# Minibinder edits against a tetratricopeptide repeat (TPR) protein from Allocatelliglobosispora scoriae

Target sequence: MLQDLGRAGEAEPLLRRALAINEQVHGPGHPDIAIRLSNLALVLRDLGRAADAEPLLGRALAINEQVHGPDHPAVAISLGNLATVLYDLGRYGEAEPLLGRVEDIRRRGKAS

Starting binder: SEKERRLKRLFGVLAIEYENGGMSEEALAKEAKKKLKKEGISSEDFLKFLEEASKSGDEDKKKAAKILIEILQ

Structure prediction before any mutation:
């Protein structure tokens, strides 16, 4: 895993460029951009770069909240991804309220 | 207590990773063991917590707890 950091370094700029092009094509608030941000963040997290993943997941969450509203299942997924990254960074106090929001959204969805 | 808080958030994160659907049971086991070591939480303490979680909460949380019990024993 650590031995592949050089190859990840080569892939990351290409993925960021592809994201920027898609932002130009679709606009920065399009739901497809949230998906691409989350996928890039997942790669960065797997490479041990949770700090770099955090701002991408923050953007994905904001897009999903704007597009779908704060209580949509897509928001719960984004909250969960961000909480996991914050947990990896040892920022437990920040992760815990996000975990609570995920529980609240999923409990409400099952009650209906 | 601080111990209960740590157990609860560890379970919360692992349950989300399971519930988001991107993780096999093998991957979940590996992640669980990694996080237990990082937090310094004993498998025995976590297994006791999971046993209680498997009996209460919503069905997805119960299912996640039961799977974690199986893979950590």
């Amino acid at each position: 895993m650590l031995q592949d950091l050089g190859r990840a370094g080569e892939a990351e700029p290409l993925l960021r460029r592809a994201l920027a092009i898609n932002e130009q094509v679709h606009g920065p608030g399009h739901p497809d951009i949230a998906i691409r941000l989350s996928n890039l963040a997942l790669v960065l997290r797997d490479l041990g770069r949770a700090a770099d993943a955090e701002p991408l997941l923050g953007r994905a969450l904001a897009i999903n909240e704007q597009v779908h509203g704060p209580d949509h299942p897509a928001v719960a997924i984004s909250l969960g991804n961000l909480a996991t990254v914050l947990y990896d960074l040892g920022r437990y106090g920040e992760a815990e309220p996000l975990l609570g929001r995920v529980e609240d959204i999923r409990r409400r969805g099952k009650a209906s | 207590s601080e111990k209960e808080r740590r157990l609860k958030r560890l379970f919360g994160v692992l349950a989300i990773e399971y519930e988001n659907g991107g993780m096999s049971e093998e991957a979940l086991a590996k992640e669980a063991k990694k996080k237990l070591k990082k937090e310094g939480i004993s498998s025995e303490d976590f297994l006791k917590f999971l046993e209680e979680a498997s009996k209460s909460g919503d069905e997805d949380k119960k299912k996640a707890a039961k799977i974690l019990i199986e893979i950590l024993q």

All structures and outcomes here were computed, and none was measured in an assay.

## Round 1: asparagine in place of Arg9

The starting binder was the first template, the best design so far against which a variant was compared. Its Arg9, in helix 1, lay against the target's Tyr87 and Tyr92 and formed a salt bridge with Glu96. With asparagine there, the design ranked better and became the template.

Asn9 rested on the target's Glu96 and Leu99, while binder Leu10 gained contact with Tyr87 and binder Ile16 with Thr84. The shorter side chain may have let the helix settle closer, outweighing the lost salt bridge.

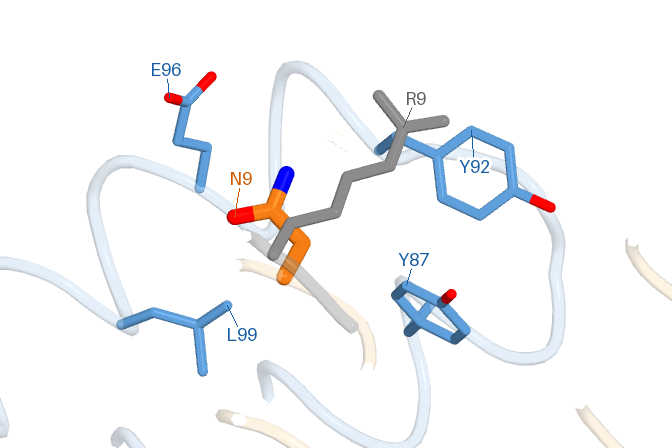
Asparagine in place of Arg9 near target Tyr87, Tyr92, Glu96 and Leu99, with the old side chain gray, the new one orange and the target's residues blue. Throughout, dashed lines are the polar contacts of just the one model drawn; a bond that most other predictions lack is treated as absent in the text.

## Round 2: leucine in place of Asn20

Binder Asn20, late in helix 1, hydrogen-bonded to the target's Asn81. The leucine variant ranked worse and was dropped.

Leu20 only grazed target Ile77 and Asn81. A hydrocarbon side chain cannot hydrogen-bond, and it apparently found too little packing to compensate.

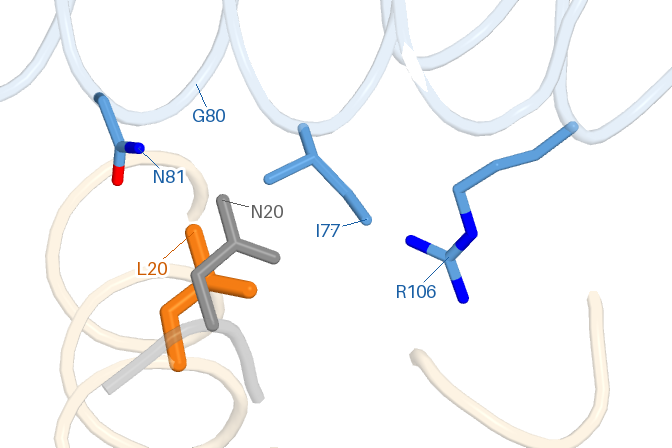
Leucine in place of Asn20, with target Ile77, Gly80, Asn81 and Arg106.

## Round 3: glutamine in place of Asn20, lysine in place of Met23

Binder Asn20 still held the target's Asn81, while Met23, in the following loop, had no steady target contact. Together the edits ranked better, and both were kept.

Gln20 lay against target Ile77 and hydrogen-bonded to its backbone, to Asn81 and to Arg106. Lys23 formed a salt bridge with target Asp46, though near the like-charged Arg45. The longer amide, the new charge pair or both could have helped.

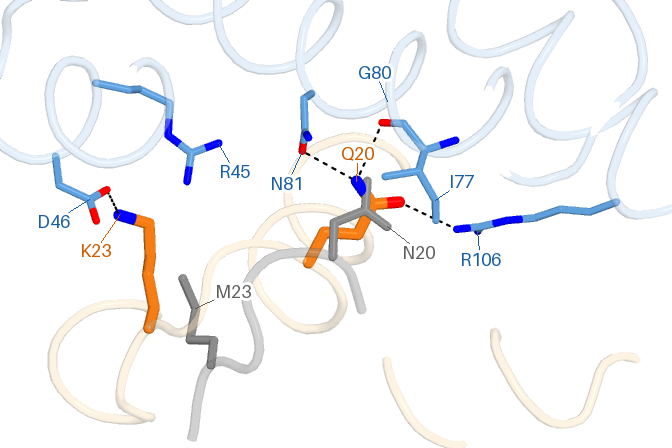
Glutamine in place of Asn20 and lysine in place of Met23, with target Arg45, Asp46, Ile77, Gly80, Asn81 and Arg106.

## Round 4: tyrosine in place of Arg5, arginine in place of Ala27

Binder Arg5, early in helix 1, formed a salt bridge with the target's Glu96. Ala27, in helix 2, had no steady partner. This pair ranked far worse, leaving the template unchanged.

Tyr5 touched target Tyr92 and Glu96 without pairing charges, and Arg27 found no partner. Binder Asn9 and Ile16 also lost their respective contacts with Leu99 and Thr84. The missing salt bridge was a plausible cause, but neither edit was tested alone.

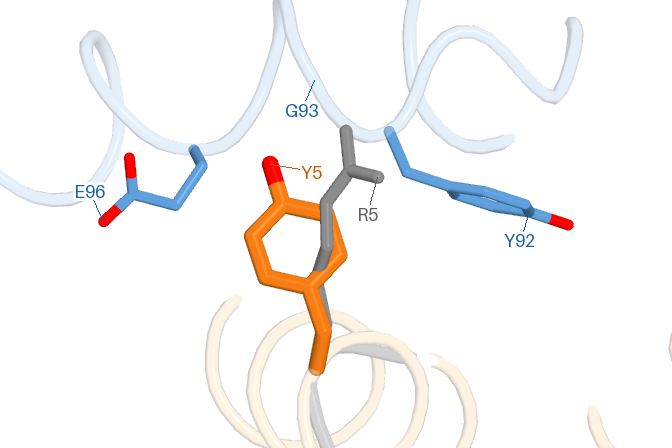
Tyrosine in place of Arg5 near target Tyr92, Gly93 and Glu96, with the old binder laid onto the new pose.

## Round 5: glutamine in place of Arg5, glutamate in place of Arg6 and Lys38

Binder Arg5 paired with the target's Glu96, Arg6 brushed Tyr87, and Lys38 in helix 2 hydrogen-bonded to the backbone of Asp88. The variant ranked worse and was set aside.

Gln5 kept a hydrogen bond to target Glu96, Glu6 still brushed Tyr87, and Glu38 lost the backbone bond and merely skimmed Tyr92. Removing positive charge and adding negative charge probably suited this acidic stretch of the target poorly.

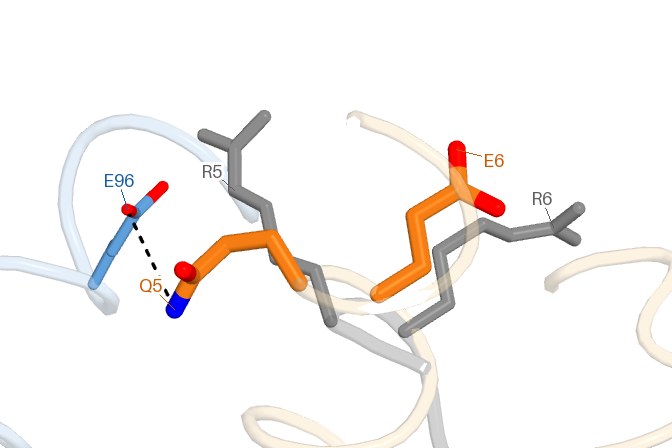
Glutamine in place of Arg5 and glutamate in place of Arg6, with target Glu96.

## Round 6: serine in place of Gly12, arginine in place of Glu39, glutamate in place of Gly57

Binder Gly12, in helix 1, scarcely reached the target's Leu99. Glu39, in helix 2, lay against Tyr87 and Tyr92 and hydrogen-bonded to Tyr87, while Gly57, in a loop, had no steady contact. The combination ranked better and became the template.

Ser12 rested on target Leu99, Arg39 kept only Tyr92, and Glu57 stayed free. Binder Lys8 gained a salt bridge with target Glu103. Fuller packing, a steadier helix without glycine or a better charge match may have contributed.

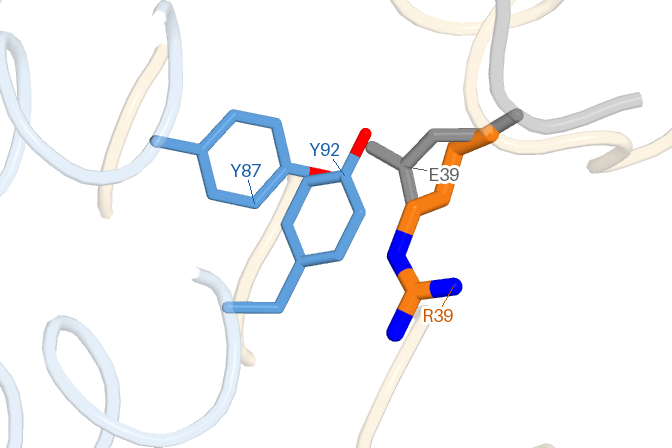
Arginine in place of Glu39, with target Tyr87 and Tyr92.

## Round 7: phenylalanine in place of Lys8, aspartate in place of Asn9

Binder Lys8 paired with the target's Glu103, and Asn9 touched Glu96 and Leu99. The ranking was about the same, so the template stayed.

Phe8 leaned on target Glu103, and Asp9 kept Leu99 but put negative charge beside Glu96. Binder Gln20 moved from Ile77 and Arg106 to Leu42 and Arg45. The new contacts may have offset the poorer electrostatics.

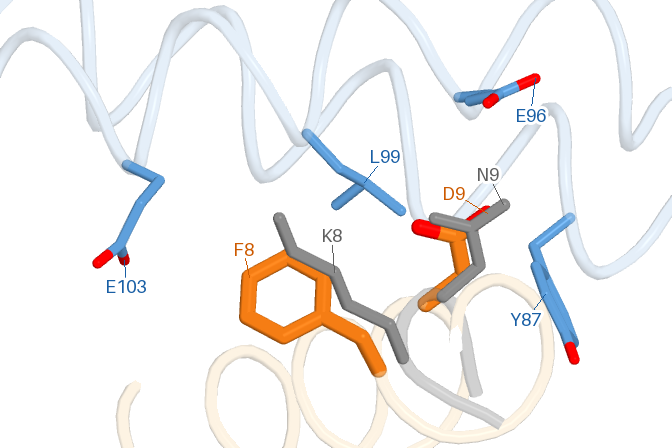
Aspartate in place of Asn9 and phenylalanine in place of Lys8, with target Tyr87, Glu96, Leu99 and Glu103.

## Round 8: isoleucine in place of Tyr18, glutamate in place of Ala27

Neither binder Tyr18, in helix 1, nor Ala27 touched the target steadily. The edited design ranked better, and both edits were carried forward.

The new residues made no steady contact either. Binder Gln20 left target Ile77 for Leu42 and Arg45, binder Arg39 gained Tyr87, and binder Glu17 lost Thr84. These shifts did not clearly explain the gain, which may have arisen within the binder's own fold.

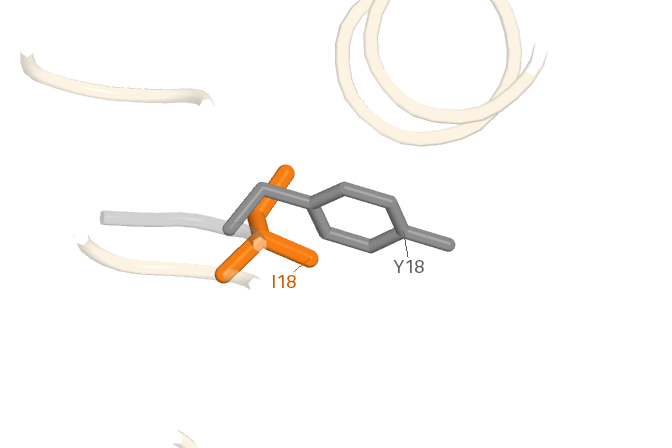
Isoleucine in place of Tyr18, with no target residue close enough to be drawn.

## Round 9: lysine in place of Leu10

Binder Leu10, in helix 1, sat against the target's Tyr87. Lysine there ranked far worse and was discarded.

Lys10 hardly met the ring. Binder Lys35 also lost Tyr87, and binder Lys23 lost its bridge to Asp46. Since this edit stood alone, it suggested that leucine's nonpolar contact with the ring helped seat the wider interface.

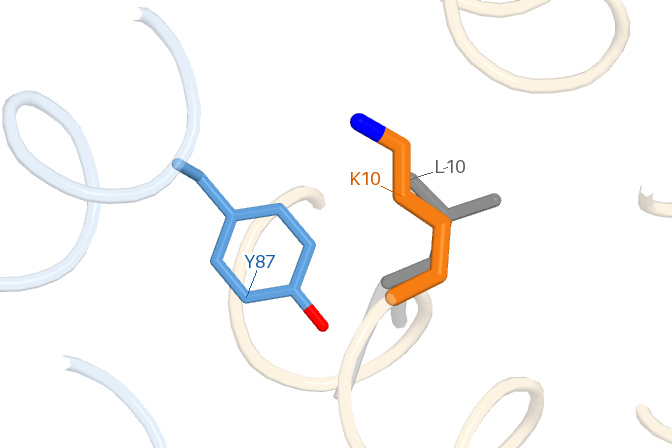
Lysine in place of Leu10, with target Tyr87.

## Round 10: alanine in place of Val13, glutamate in place of Gln20

Binder Val13, midway along helix 1, nestled among the target's Thr84, Tyr87 and Leu99. Gln20 touched Leu42 and hydrogen-bonded to Arg45 and Asn81. The pair ranked far worse and was not kept.

No reliable pose emerged, so new contacts could not be read. Alanine may have left a hollow, or glutamate may have fitted poorly where an amide had served.

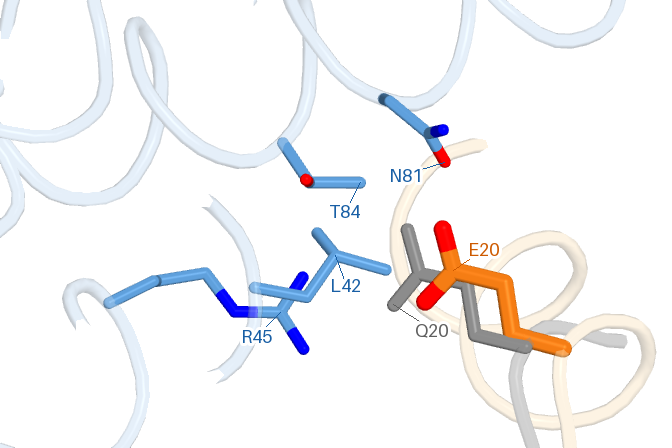
Glutamate in place of Gln20 near target Leu42, Arg45, Asn81 and Thr84, with the variant laid onto the earlier design's pose.

## Round 11: histidine in place of Leu10, tyrosine in place of Lys35

Binder Leu10 and Lys35, the latter in helix 2, both touched the target's Tyr87, and Lys35 also paired with Asp88. The result ranked far worse, and the template stood.

His10 made only glancing contact with target Tyr87. Tyr35 kept the ring but could not form the salt bridge, and binder Lys23 again lost Asp46. A polar residue at position 10 was probably costly, as in round 9, though Tyr35 may have added to the drop.

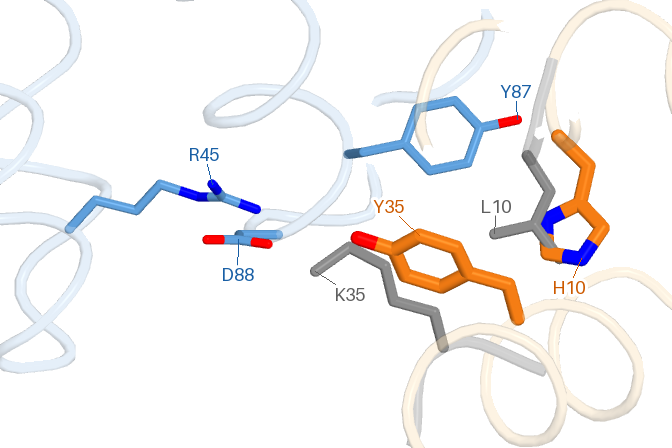
Tyrosine in place of Lys35 and histidine in place of Leu10, with target Arg45, Tyr87 and Asp88.

## Round 12: asparagine in place of Ser12

Binder Ser12 rested on the target's Leu99. Asparagine left the ranking essentially unchanged and was not adopted.

Asn12 made the same contact, while binder Lys61 lost its bridge to target Glu103. The position seemed to accept either small polar side chain.

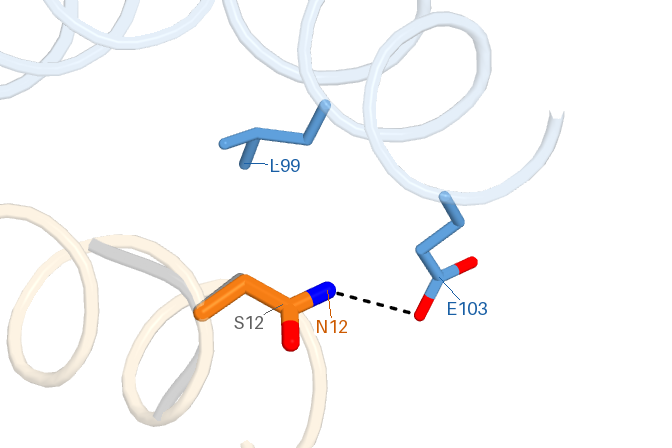
Asparagine in place of Ser12, with target Leu99 and Glu103.

## Round 13: glutamate in place of Lys61

Binder Lys61, in helix 4, formed a salt bridge with the target's Glu103. The charge reversal ranked level with the template, which was retained.

Glu61 lost the bridge and just brushed target Arg107. That bridge appeared dispensable, perhaps because binder Lys8 also paired with Glu103.

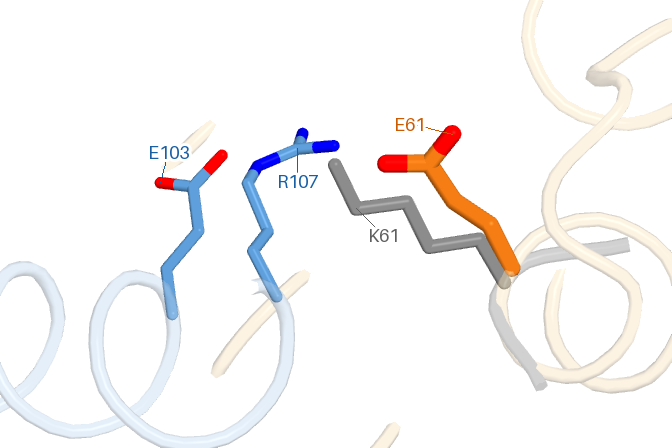
Glutamate in place of Lys61, with target Glu103 and Arg107.

## Round 14: methionine in place of Arg39, tryptophan in place of Asp58

Binder Arg39 lay against the target's Tyr87 and Tyr92, and Asp58, in a loop, paired with Lys110. This variant ranked worse and went no further.

Met39 kept both tyrosines, and Trp58 leaned on target Arg107 and Lys110 without a salt bridge. Binder Lys8 and Lys23 lost their bridges too. Although binder Glu17 and Asp60 gained bridges to Arg45 and Arg107, the exchange apparently did not repay the losses.

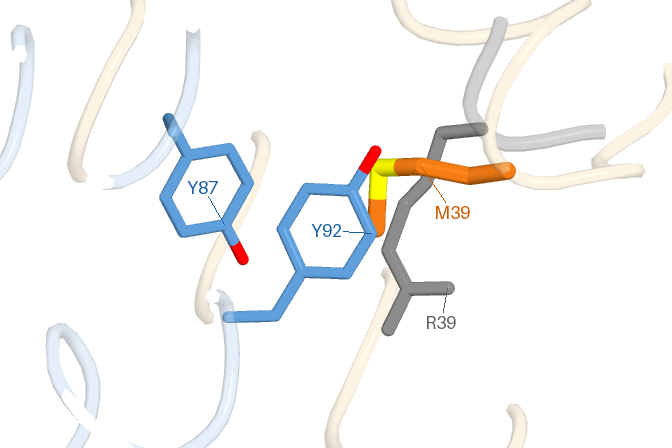
Methionine in place of Arg39, with target Tyr87 and Tyr92.

## Round 15: aspartate in place of Asn9, glutamine in place of Glu19, lysine in place of Arg39

Binder Asn9 touched the target's Glu96 and Leu99, Glu19 in helix 1 paired with Arg106, and Arg39 met both tyrosines. Together these edits ranked worse, and none was kept.

Asp9 again sat near target Glu96, Gln19 held Arg106 by a hydrogen bond only, and Lys39 lost Tyr87. Small losses may have added up, since Asp9 had been tolerated in different company in round 7.

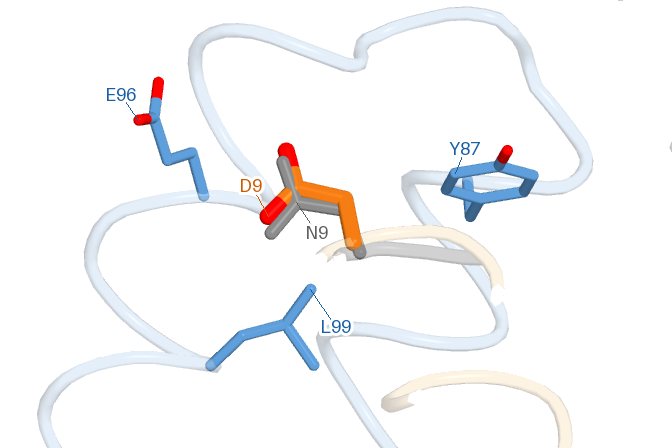
Aspartate in place of Asn9, with target Tyr87, Glu96 and Leu99.

## Round 16: arginine in place of Lys8, tryptophan in place of Asn9, arginine in place of Glu31

Binder Lys8 paired with the target's Glu103, Asn9 touched Glu96 and Leu99, and Glu31 in helix 2 sat near the like-charged Asp88. The ranking hardly moved, and the template remained.

Arg8 kept the bridge, and Trp9 spread over target Glu96, Leu99, Gly100 and Glu103. Arg31 paired with Asp88 but approached Arg45. Binder Val13 lost Thr84 and binder Arg39 lost Tyr87, so gains and losses may have cancelled. Bulk at position 9 was not necessarily harmful.

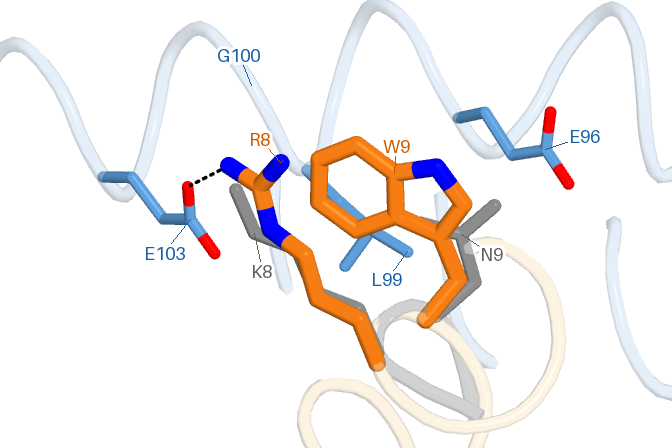
Tryptophan in place of Asn9 and arginine in place of Lys8, with target Glu96, Leu99, Gly100 and Glu103.

## Round 17: proline in place of Val13

Binder Val13 sat among the target's Thr84, Tyr87 and Leu99. With proline, the design ranked far worse and was dropped.

The pose shifted, Pro13 kept only target Tyr87, and binder Arg5 and Lys8 lost their salt bridges. Proline lacks a backbone amide hydrogen and probably distorted the helix, besides giving up valine's branched shape.

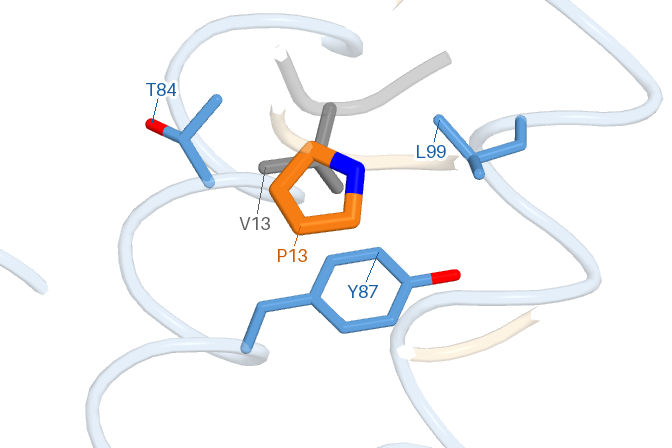
Proline in place of Val13, with target Thr84, Tyr87 and Leu99.

## The final design

The round 8 template was the best overall. It ranked far better than the start, with a confidently predicted interface, and carried the edits to Asn9, Ser12, Ile18, Gln20, Lys23, Glu27, Arg39 and Glu57.

Final binder: SEKERRLKNLFSVLAIEIEQGGKSEEELAKEAKKKLKKRGISSEDFLKFLEEASKSEDEDKKKAAKILIEILQ

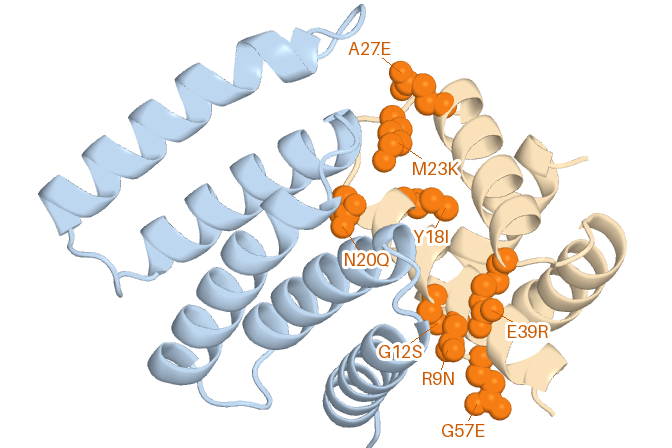
The final complex, with the target pale blue, the binder pale orange and side chains that differ from the start as orange spheres.

## What the predictions favor against this target

The predictions favored an unbroken helix 1 with nonpolar side chains over the target's Thr84, Tyr87 and Leu99, supplied by binder Leu10 and Val13, with Ile16 nearby. Lysine at position 10 and proline at position 13 were each enough to rank far worse. Binder position 20 did best with an amide that could reach target Asn81, and leucine there fared worse. Position 9 preferred asparagine to arginine, and position 12 accepted serine or asparagine.

Around this center, the favored design matched charges. Binder Arg5, Lys23 and Lys35 faced target Glu96, Asp46 and Asp88, while binder Glu19 faced Arg106 and binder Asp58 and Asp60 faced Lys110. These pairs were never tested singly, and the bridges to target Glu103 seemed more expendable. The predictions argued against polar residues at binder position 10, disruption at position 13 and, less firmly, removing positive charge near the target's Asp88 and Glu96.